The target is a SnoaL-like domain-containing protein from Pseudomonadota, possibly a single domain of it: MQAADPLAVVQRFFRRAGTAQDVSEIAELVSEDVDWFVAGDLETVPWIGRKAGRAGAAQFYAQIREQLISERFEITTFVAQGERVLALGELASRVRRTGKLIESEFAFDFVVKNGLITRFRLFEDSFAVAAACA

The starting binder is a nanobody of 121 residues, numbered sequentially along the chain: QVQLVESGGGLVQAGGSLRLSCAASGRIDSTYDMGWFRQAPGKEREFVAVVEGHGTAEDYAHSVKGRFTISRDNAKNTVYLQMNSLKPEDTAVYYCAVWPLNGEVYTAFYWGQGTQVTVSS

Predicted complex (target, then binder):
């Protein structure tokens, strides 16, 4: 058993993102010095941008749960090399305020050190995301 | 295509122990997580514990960590939940669940029919 296996940590992260009752449980898998960033239209899309520490990671998922209805979220491929893990897939999420649907392929890019996520990036169709929030 | 049969539920006094088991039939491989959810009357179904499909890593809901232990016999496609130091708030129908690592995270679980656990004060 590999207690700090980066792939296993990322898979656990996604399971907690989908099933945890409290977003703080998701954030427990993130280091306090995490490099967390999601690019896009920061004025239009409230949950993206830079987040600080475990509190920032928890806020990201709290905002997602508050503002979106997930209709589909499918990871089709994991690629792991050393401490780095990529998760590729596609999503469909409806924006509660506008009723508009975000459909996008995605790539999540993680670095995992000592059983904790130290780098988080989500790459997606930022135009589609901003348009759905407008 | 996957069928799950839970057993081991029952009535137990607070502070006691109970062991649940869940046998899976059909095609299950090492890519499936196996675990338990529970649902108390009037409450939503909640996660309890899982044995992850790759390796033998275990994960627990905060409310049961340190009291419950999950284990898995891959040769028998069976998952077990040892429940110690039981409290009345553990009273629920316990459901066995199997889900793929790469499928939809929020849906497409295979579920058992459930087994009742009642903890009397």
């Amino acid at each position: 058993m590999q207690a700090a296996d980066p792939l296993a940590v990322v898979q656990r992260f996604f399971r907690r993102a989908g099933t945890a009752q409290d977003v703080s449980e998701i954030a427990e898998l993130v280091s306090e010095d995490v490099d967390w960033f999601v690019a896009g239209d920061l004025e239009t899309v409230p949950w993206i941008g830079r987040k600080a520490g475990r509190a920032g990671a928890a806020q990201f998922y709290a905002q997602i749960r508050e503002q979106l209805i997930s209709e589909r979220f499918e990871i089709t491929t994991f690629v792991a090399q050393g401490e780095r893990v990529l998760a590729l897939g596609e999503l469909a999420s409806r924006v509660r305020r506008t009723g508009k649907l975000i459909e996008s392929e995605f790539a999540f890019d993680f670095v995992v050190k000592n059983g904790l996520i130290t780098r988080f990036r989500l790459f997606e169709d930022s135009f589609a995301v901003a348009a759905a929030c407008a | 295509q996957v069928q799950l049969v839970e057993s081991g539920g029952g009535l137990v006094q607070a502070g006691g122990s109970l062991r649940l088991s869940c046998a899976a039939s059909g095609r299950i491989d090492s890519t499936y997580d196996m675990g338990w959810f529970r649902q108390a009357p009037g409450k939503e179904r909640e996660f309890v514990a899982v044995v992850e499909g790759h390796g033998t890593a275990e994960d627990y809901a905060h409310s049961v960590k340190g009291r419950f232990t999950i284990s898995r016999d891959n040769a028998k496609n069976t998952v077990y939940l040892q429940m110690n130091s039981l409290k009345p708030e553990d009273t629920a129908v316990y459901y066995c669940a199997v889900w793929p690592l790469n499928g939809e995270v929020y849906t497409a679980f295979y579920w058992g029919q459930g087994t009742q656990v009642t903890v009397s004060s």

The site centers on a target helix bearing the positively charged R12, R15 and R16. The binder meets these arginines with salt bridges from D33 in CDR1 and from E52 and D59 in CDR2, while its V50 and W99 lie against R15. Farther out, the binder's framework touches target T19, Q21, E25 and E28, and its CDR3 reaches F73 on a strand.

All the structures and outcomes here are computed predictions, and none has been checked by experiment. Each round tries one replacement on the incumbent, the best design so far.

## Round 1: V50E

Is the V50E variant predicted to bind the target more strongly? No, it appears to bind more weakly. The binder's V50, in CDR2, rests against target R15. Glutamate might seem a natural partner for an arginine, but the variant has no reliable pose. The valine may be serving the hydrocarbon stretch of R15, whose charge already has partners.

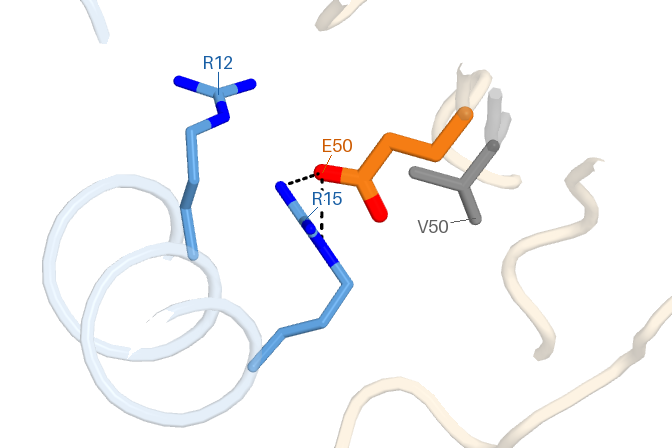
V50E near target R12 and R15, with the old side chain in gray, the new one in orange and target residues in blue. The close-ups each come from a single predicted structure, whose polar contacts are dashed; the discussion ignores those that don't recur across predictions.

## Round 2: D59G

What's the predicted binding outcome of D59G? A reduction. In CDR2, D59 touches target R12 and forms salt bridges with R15 and R16. Glycine has no side chain to do either job, which probably explains why the binder can no longer be placed with confidence.

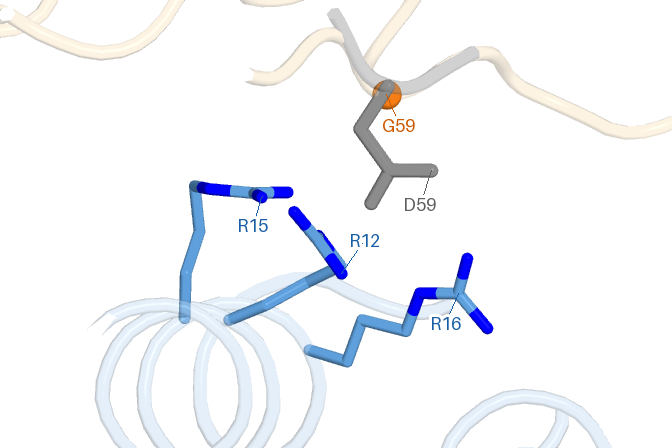
D59G laid onto the earlier design's pose, with target R12, R15 and R16.

## Round 3: V50Q

What does V50Q do to the modelled strength of the complex? Weakens it. Glutamine offers target R15 a neutral, polar neighbor in place of valine, and the pose becomes uncertain. Negative charge alone therefore seems unlikely to explain the trouble at this position.

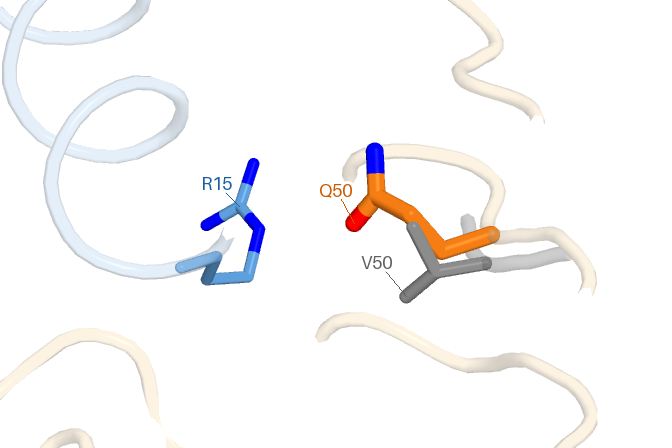
V50Q beside target R15.

## Round 4: E52K

Is the E52K variant expected to bind more strongly? No, the prediction is weaker binding. The binder's E52 forms salt bridges with target R12 and R15. Lysine reverses the charge, plausibly turning attraction into repulsion, and no dependable arrangement emerges.

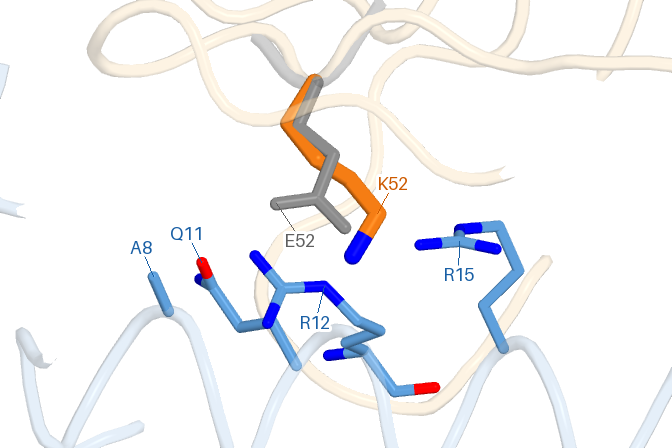
E52K laid onto the earlier pose, with target A8, Q11, R12 and R15.

## Round 5: V50H

What's the computed binding outcome of V50H? It drops. A polar ring takes the place of the compact valine against target R15, leaving the docking in doubt. Bulk, polarity or both could be responsible.

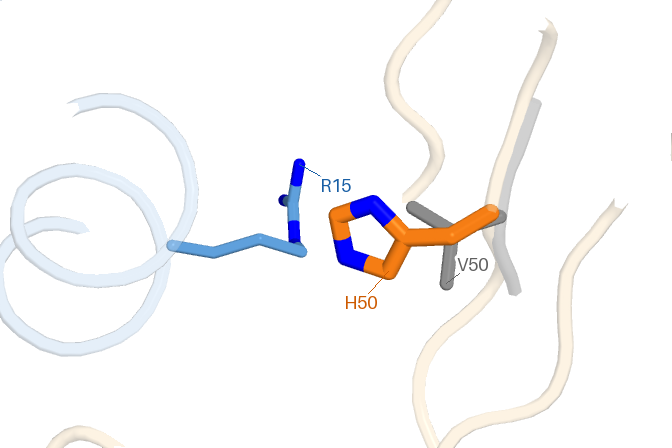
V50H superimposed on the earlier pose, next to target R15.

## Round 6: V105K

What does V105K do to the predicted strength of the complex? Nothing notable. In CDR3, V105 only grazes target F14, R15 and F73, and lysine keeps just a faint touch on F73. Elsewhere, the binder's H62 settles against target E28. There seems to be little at position 105 to lose, and the incumbent stays.

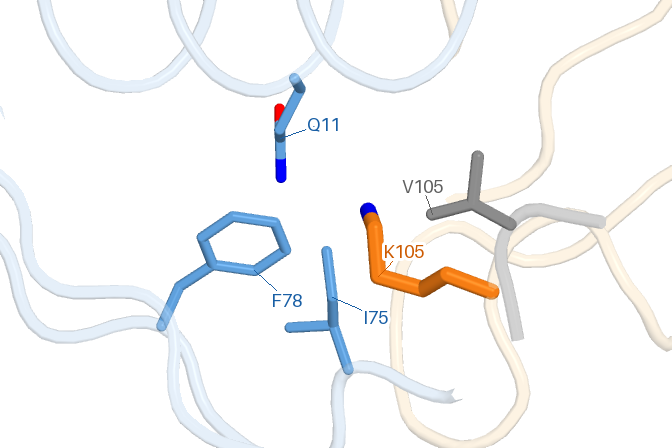
V105K with target Q11, I75 and F78, the old binder laid onto the new pose.

## Round 7: Y106D

Is the Y106D variant predicted to hold the target more tightly? No, it appears comparable. The ring of Y106, in CDR3, lies against target G18 and F73. Aspartate makes no lasting contact, and the pose shifts. The contacts don't explain why this costs so little, and the replacement is not kept.

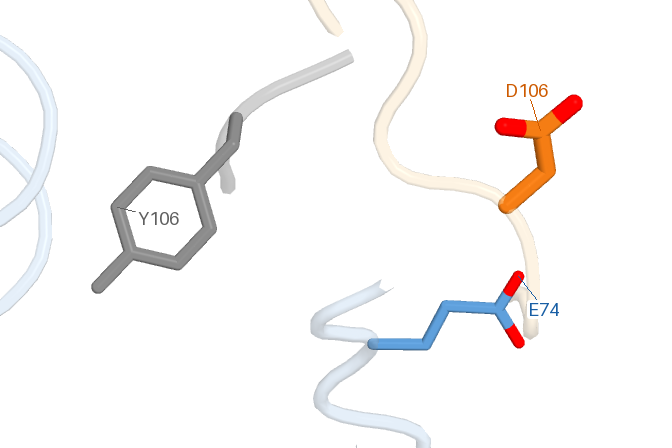
Y106D with target E74, the old binder laid onto the new pose.

## Round 8: V50D

What's the expected binding outcome of V50D? A reduction. Aspartate is close to valine in size, yet swapping it in beside target R15 leaves no trustworthy pose. Extra bulk cannot be the whole story, and the spot appears to prefer a nonpolar side chain.

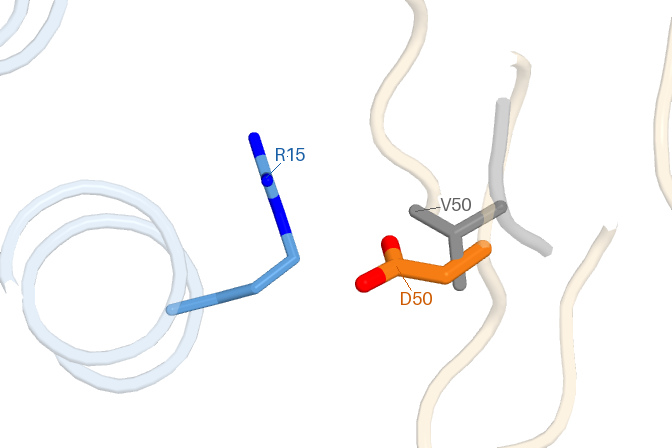
V50D beside target R15.

## Round 9: E52G

What does E52G do to the computed strength of the complex? Weakens it. Glycine removes the binder's carboxylate from target R12 and R15 without adding a positive charge, and the placement is still unreliable. This suggests that the salt bridges themselves matter.

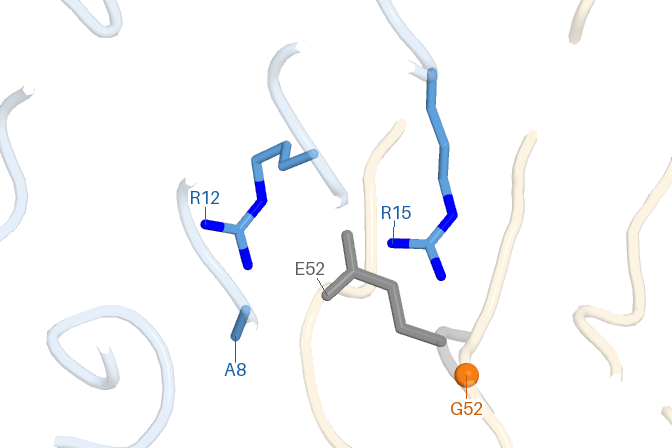
E52G near target A8, R12 and R15.

## Round 10: V105E

Is the V105E variant predicted to bind more strongly? No, it looks about the same. Valine's light contacts with target F14, R15 and F73 give way to a glutamate with no steady partner, while the binder's neighboring E104 comes to rest on F73. Neither charge helps at position 105, so valine remains.

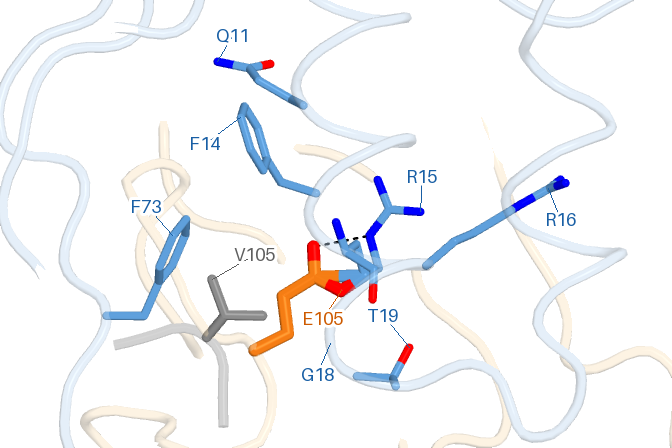
V105E with target residues including F14, R15 and F73.

## Round 11: E52W

What's the modelled binding outcome of E52W? A decline. Tryptophan can stack against arginine, but it cannot reproduce the salt bridges of E52 with target R12 and R15, and no convincing pose results. Lysine, glycine and tryptophan all lack a negative charge, the simplest explanation for their shared outcome.

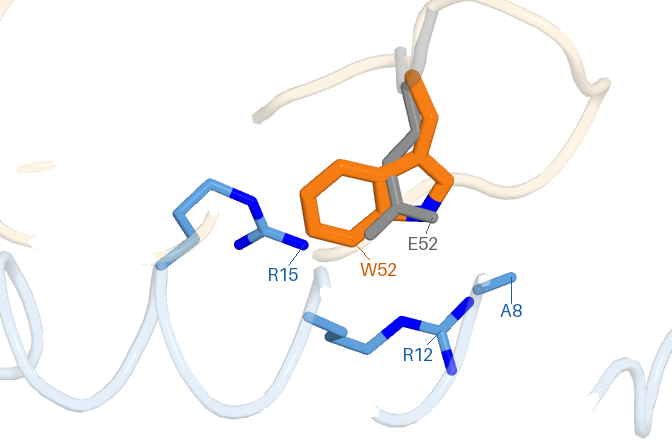
E52W laid onto the earlier pose, with target A8, R12 and R15.

## Round 12: D59R

What does D59R do to the predicted strength of the complex? Lowers it. An arginine replaces the aspartate that pairs with target R15 and R16, and the binder's position becomes uncertain. As with glycine, losing the acid is the likely cause, perhaps compounded here by repulsion.

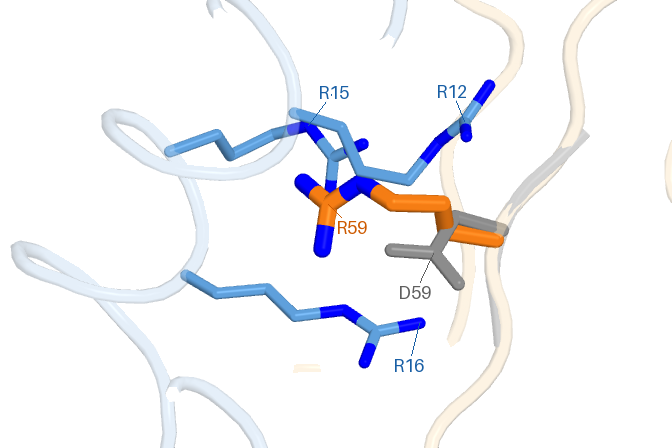
D59R superimposed on the earlier pose, with target R12, R15 and R16.

## Round 13: L101V

Is the L101V variant predicted to bind the target more strongly? Yes, it appears to. In CDR3, L101 merely brushes target Q11 and F78. Valine sits properly against Q11, and the binder's E104 gains contact with target R72. The shorter side chain may let the loop fit more closely. This variant becomes the incumbent.

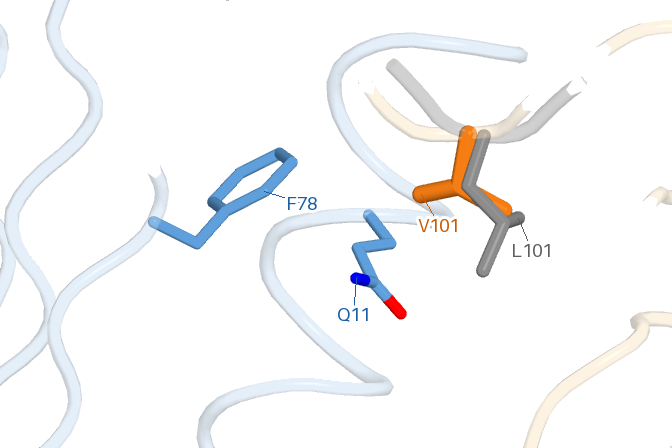
L101V with target Q11 and F78.

## Round 14: H54S

What's the predicted binding outcome of H54S? A reduction. The binder's H54, in CDR2, makes only glancing contact with target Q11, and the smaller serine holds on to nothing. The ring may contribute more than that light touch suggests, though the contacts alone don't show how.

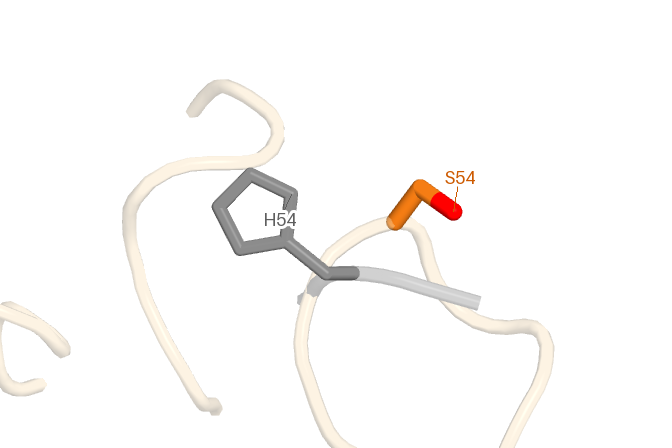
H54S, with the old binder laid onto the new pose and no target residue close enough to draw.

## Round 15: A57Y

What does A57Y do to the modelled strength of the complex? Weakens it greatly. A57, in CDR2, lies just within reach of target R12, and with tyrosine there the complex has no credible pose. A large ring may crowd the arginines and disturb the salt bridges nearby.

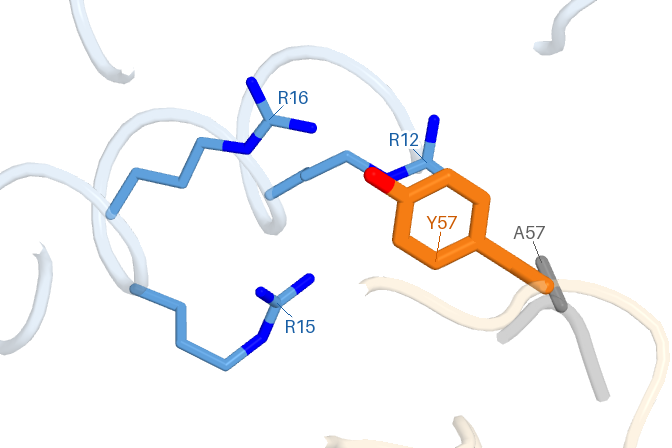
A57Y laid onto the earlier pose, with target R12, R15 and R16.

## Round 16: G55T

Is the G55T variant predicted to bind more strongly? Yes, and by a wide margin. G55, in CDR2, has no consistent contact, whereas threonine nestles against M1, Q2 and A3 at the start of the target chain. The binder's H54 also gains contact with M1, while D59 loses its contact with R12. A small branched side chain apparently recruits unused surface, and G55T joins L101V in the incumbent.

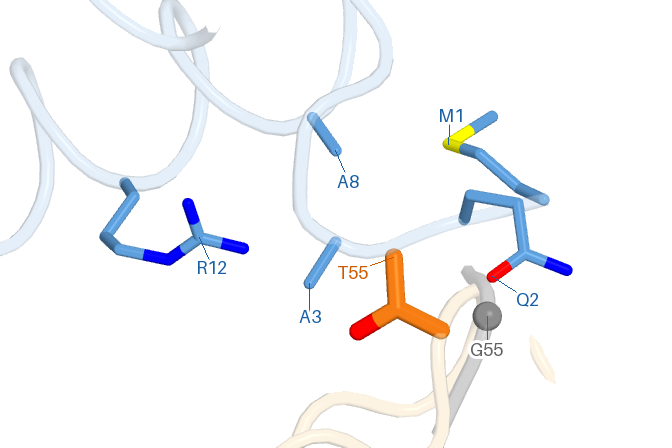
G55T with target M1, Q2, A3, A8 and R12.

## Round 17: N102I

What's the computed binding outcome of N102I? A large improvement. In CDR3, N102 touches only target F78, but isoleucine lies along I75, T76, T77 and F78. This stretch of strand offers plenty of nonpolar surface, which a branched hydrocarbon probably covers better than a polar amide. The incumbent takes on N102I as well.

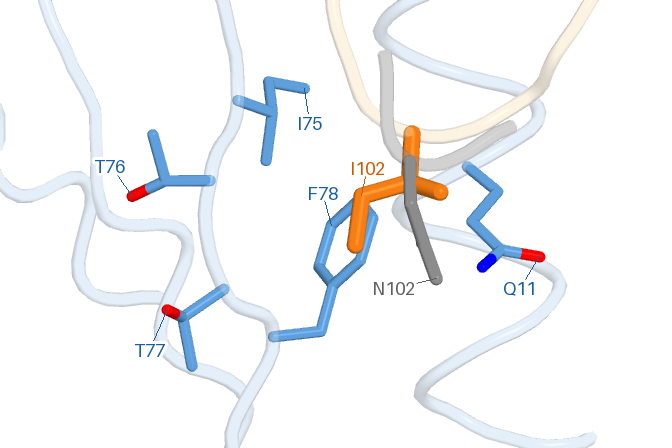
N102I with target Q11, I75, T76, T77 and F78.

## Round 18: V50A

What does V50A do to the predicted strength of the complex? Nothing much. Alanine only skims target R15, where valine makes fuller contact. Given the results with glutamate, glutamine, histidine and aspartate, staying small and nonpolar may matter more than filling the space, although alanine is tried on a later incumbent. Valine is retained.

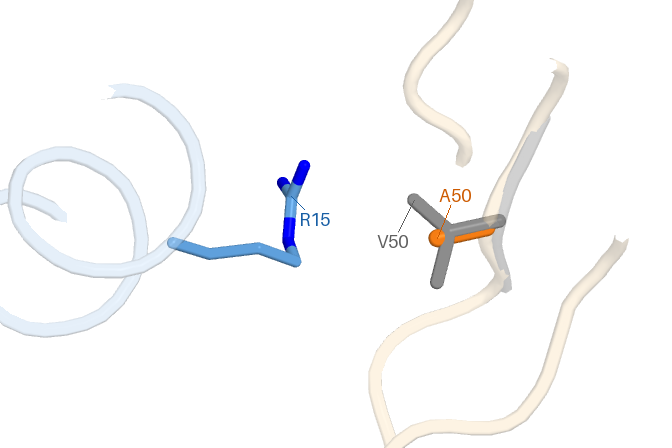
V50A beside target R15.

## The resulting design

The best design overall carries G55T, L101V and N102I: QVQLVESGGGLVQAGGSLRLSCAASGRIDSTYDMGWFRQAPGKEREFVAVVEGHTTAEDYAHSVKGRFTISRDNAKNTVYLQMNSLKPEDTAVYYCAVWPVIGEVYTAFYWGQGTQVTVSS

It is predicted to bind far more strongly than the starting nanobody, with a confidently modelled interface. The salt bridges to the target's arginines remain, and the binder's H54 hydrogen-bonds to Q11. In CDR3, G103 makes a backbone-to-backbone hydrogen bond with target I75, V105 rests on F73 and I75, and Y106 hydrogen-bonds to the backbone of F14. The binder's E104 sits near the like-charged target E74, a possible strain that no round addresses.

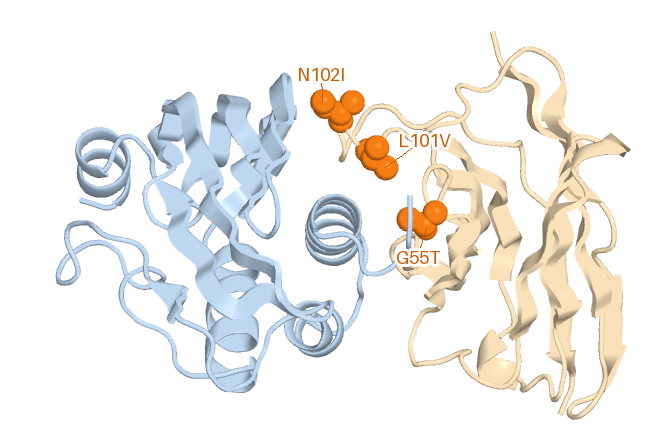
The whole final complex, with the target in pale blue, the binder in pale orange and side chains that differ from the start as orange spheres.

## What this target wants

The predictions favor acidic side chains at binder positions 52 and 59, facing target R12, R15 and R16. D33 and W99 also engage R15, though neither is varied here. Position 50 does best with a small nonpolar residue, either valine or alanine.

Around that core, the predicted gains come from compact branched side chains: threonine at 55 against the target's first residues, valine at 101 against Q11, and isoleucine at 102 along I75 to F78. Positions 105 and 106 tolerate the charged replacements tried early on, without benefiting from them.

The predictions argue against removing or reversing the charges at 52 and 59, putting polar or charged groups at 50, trimming H54 to serine, or placing a bulky ring at 57.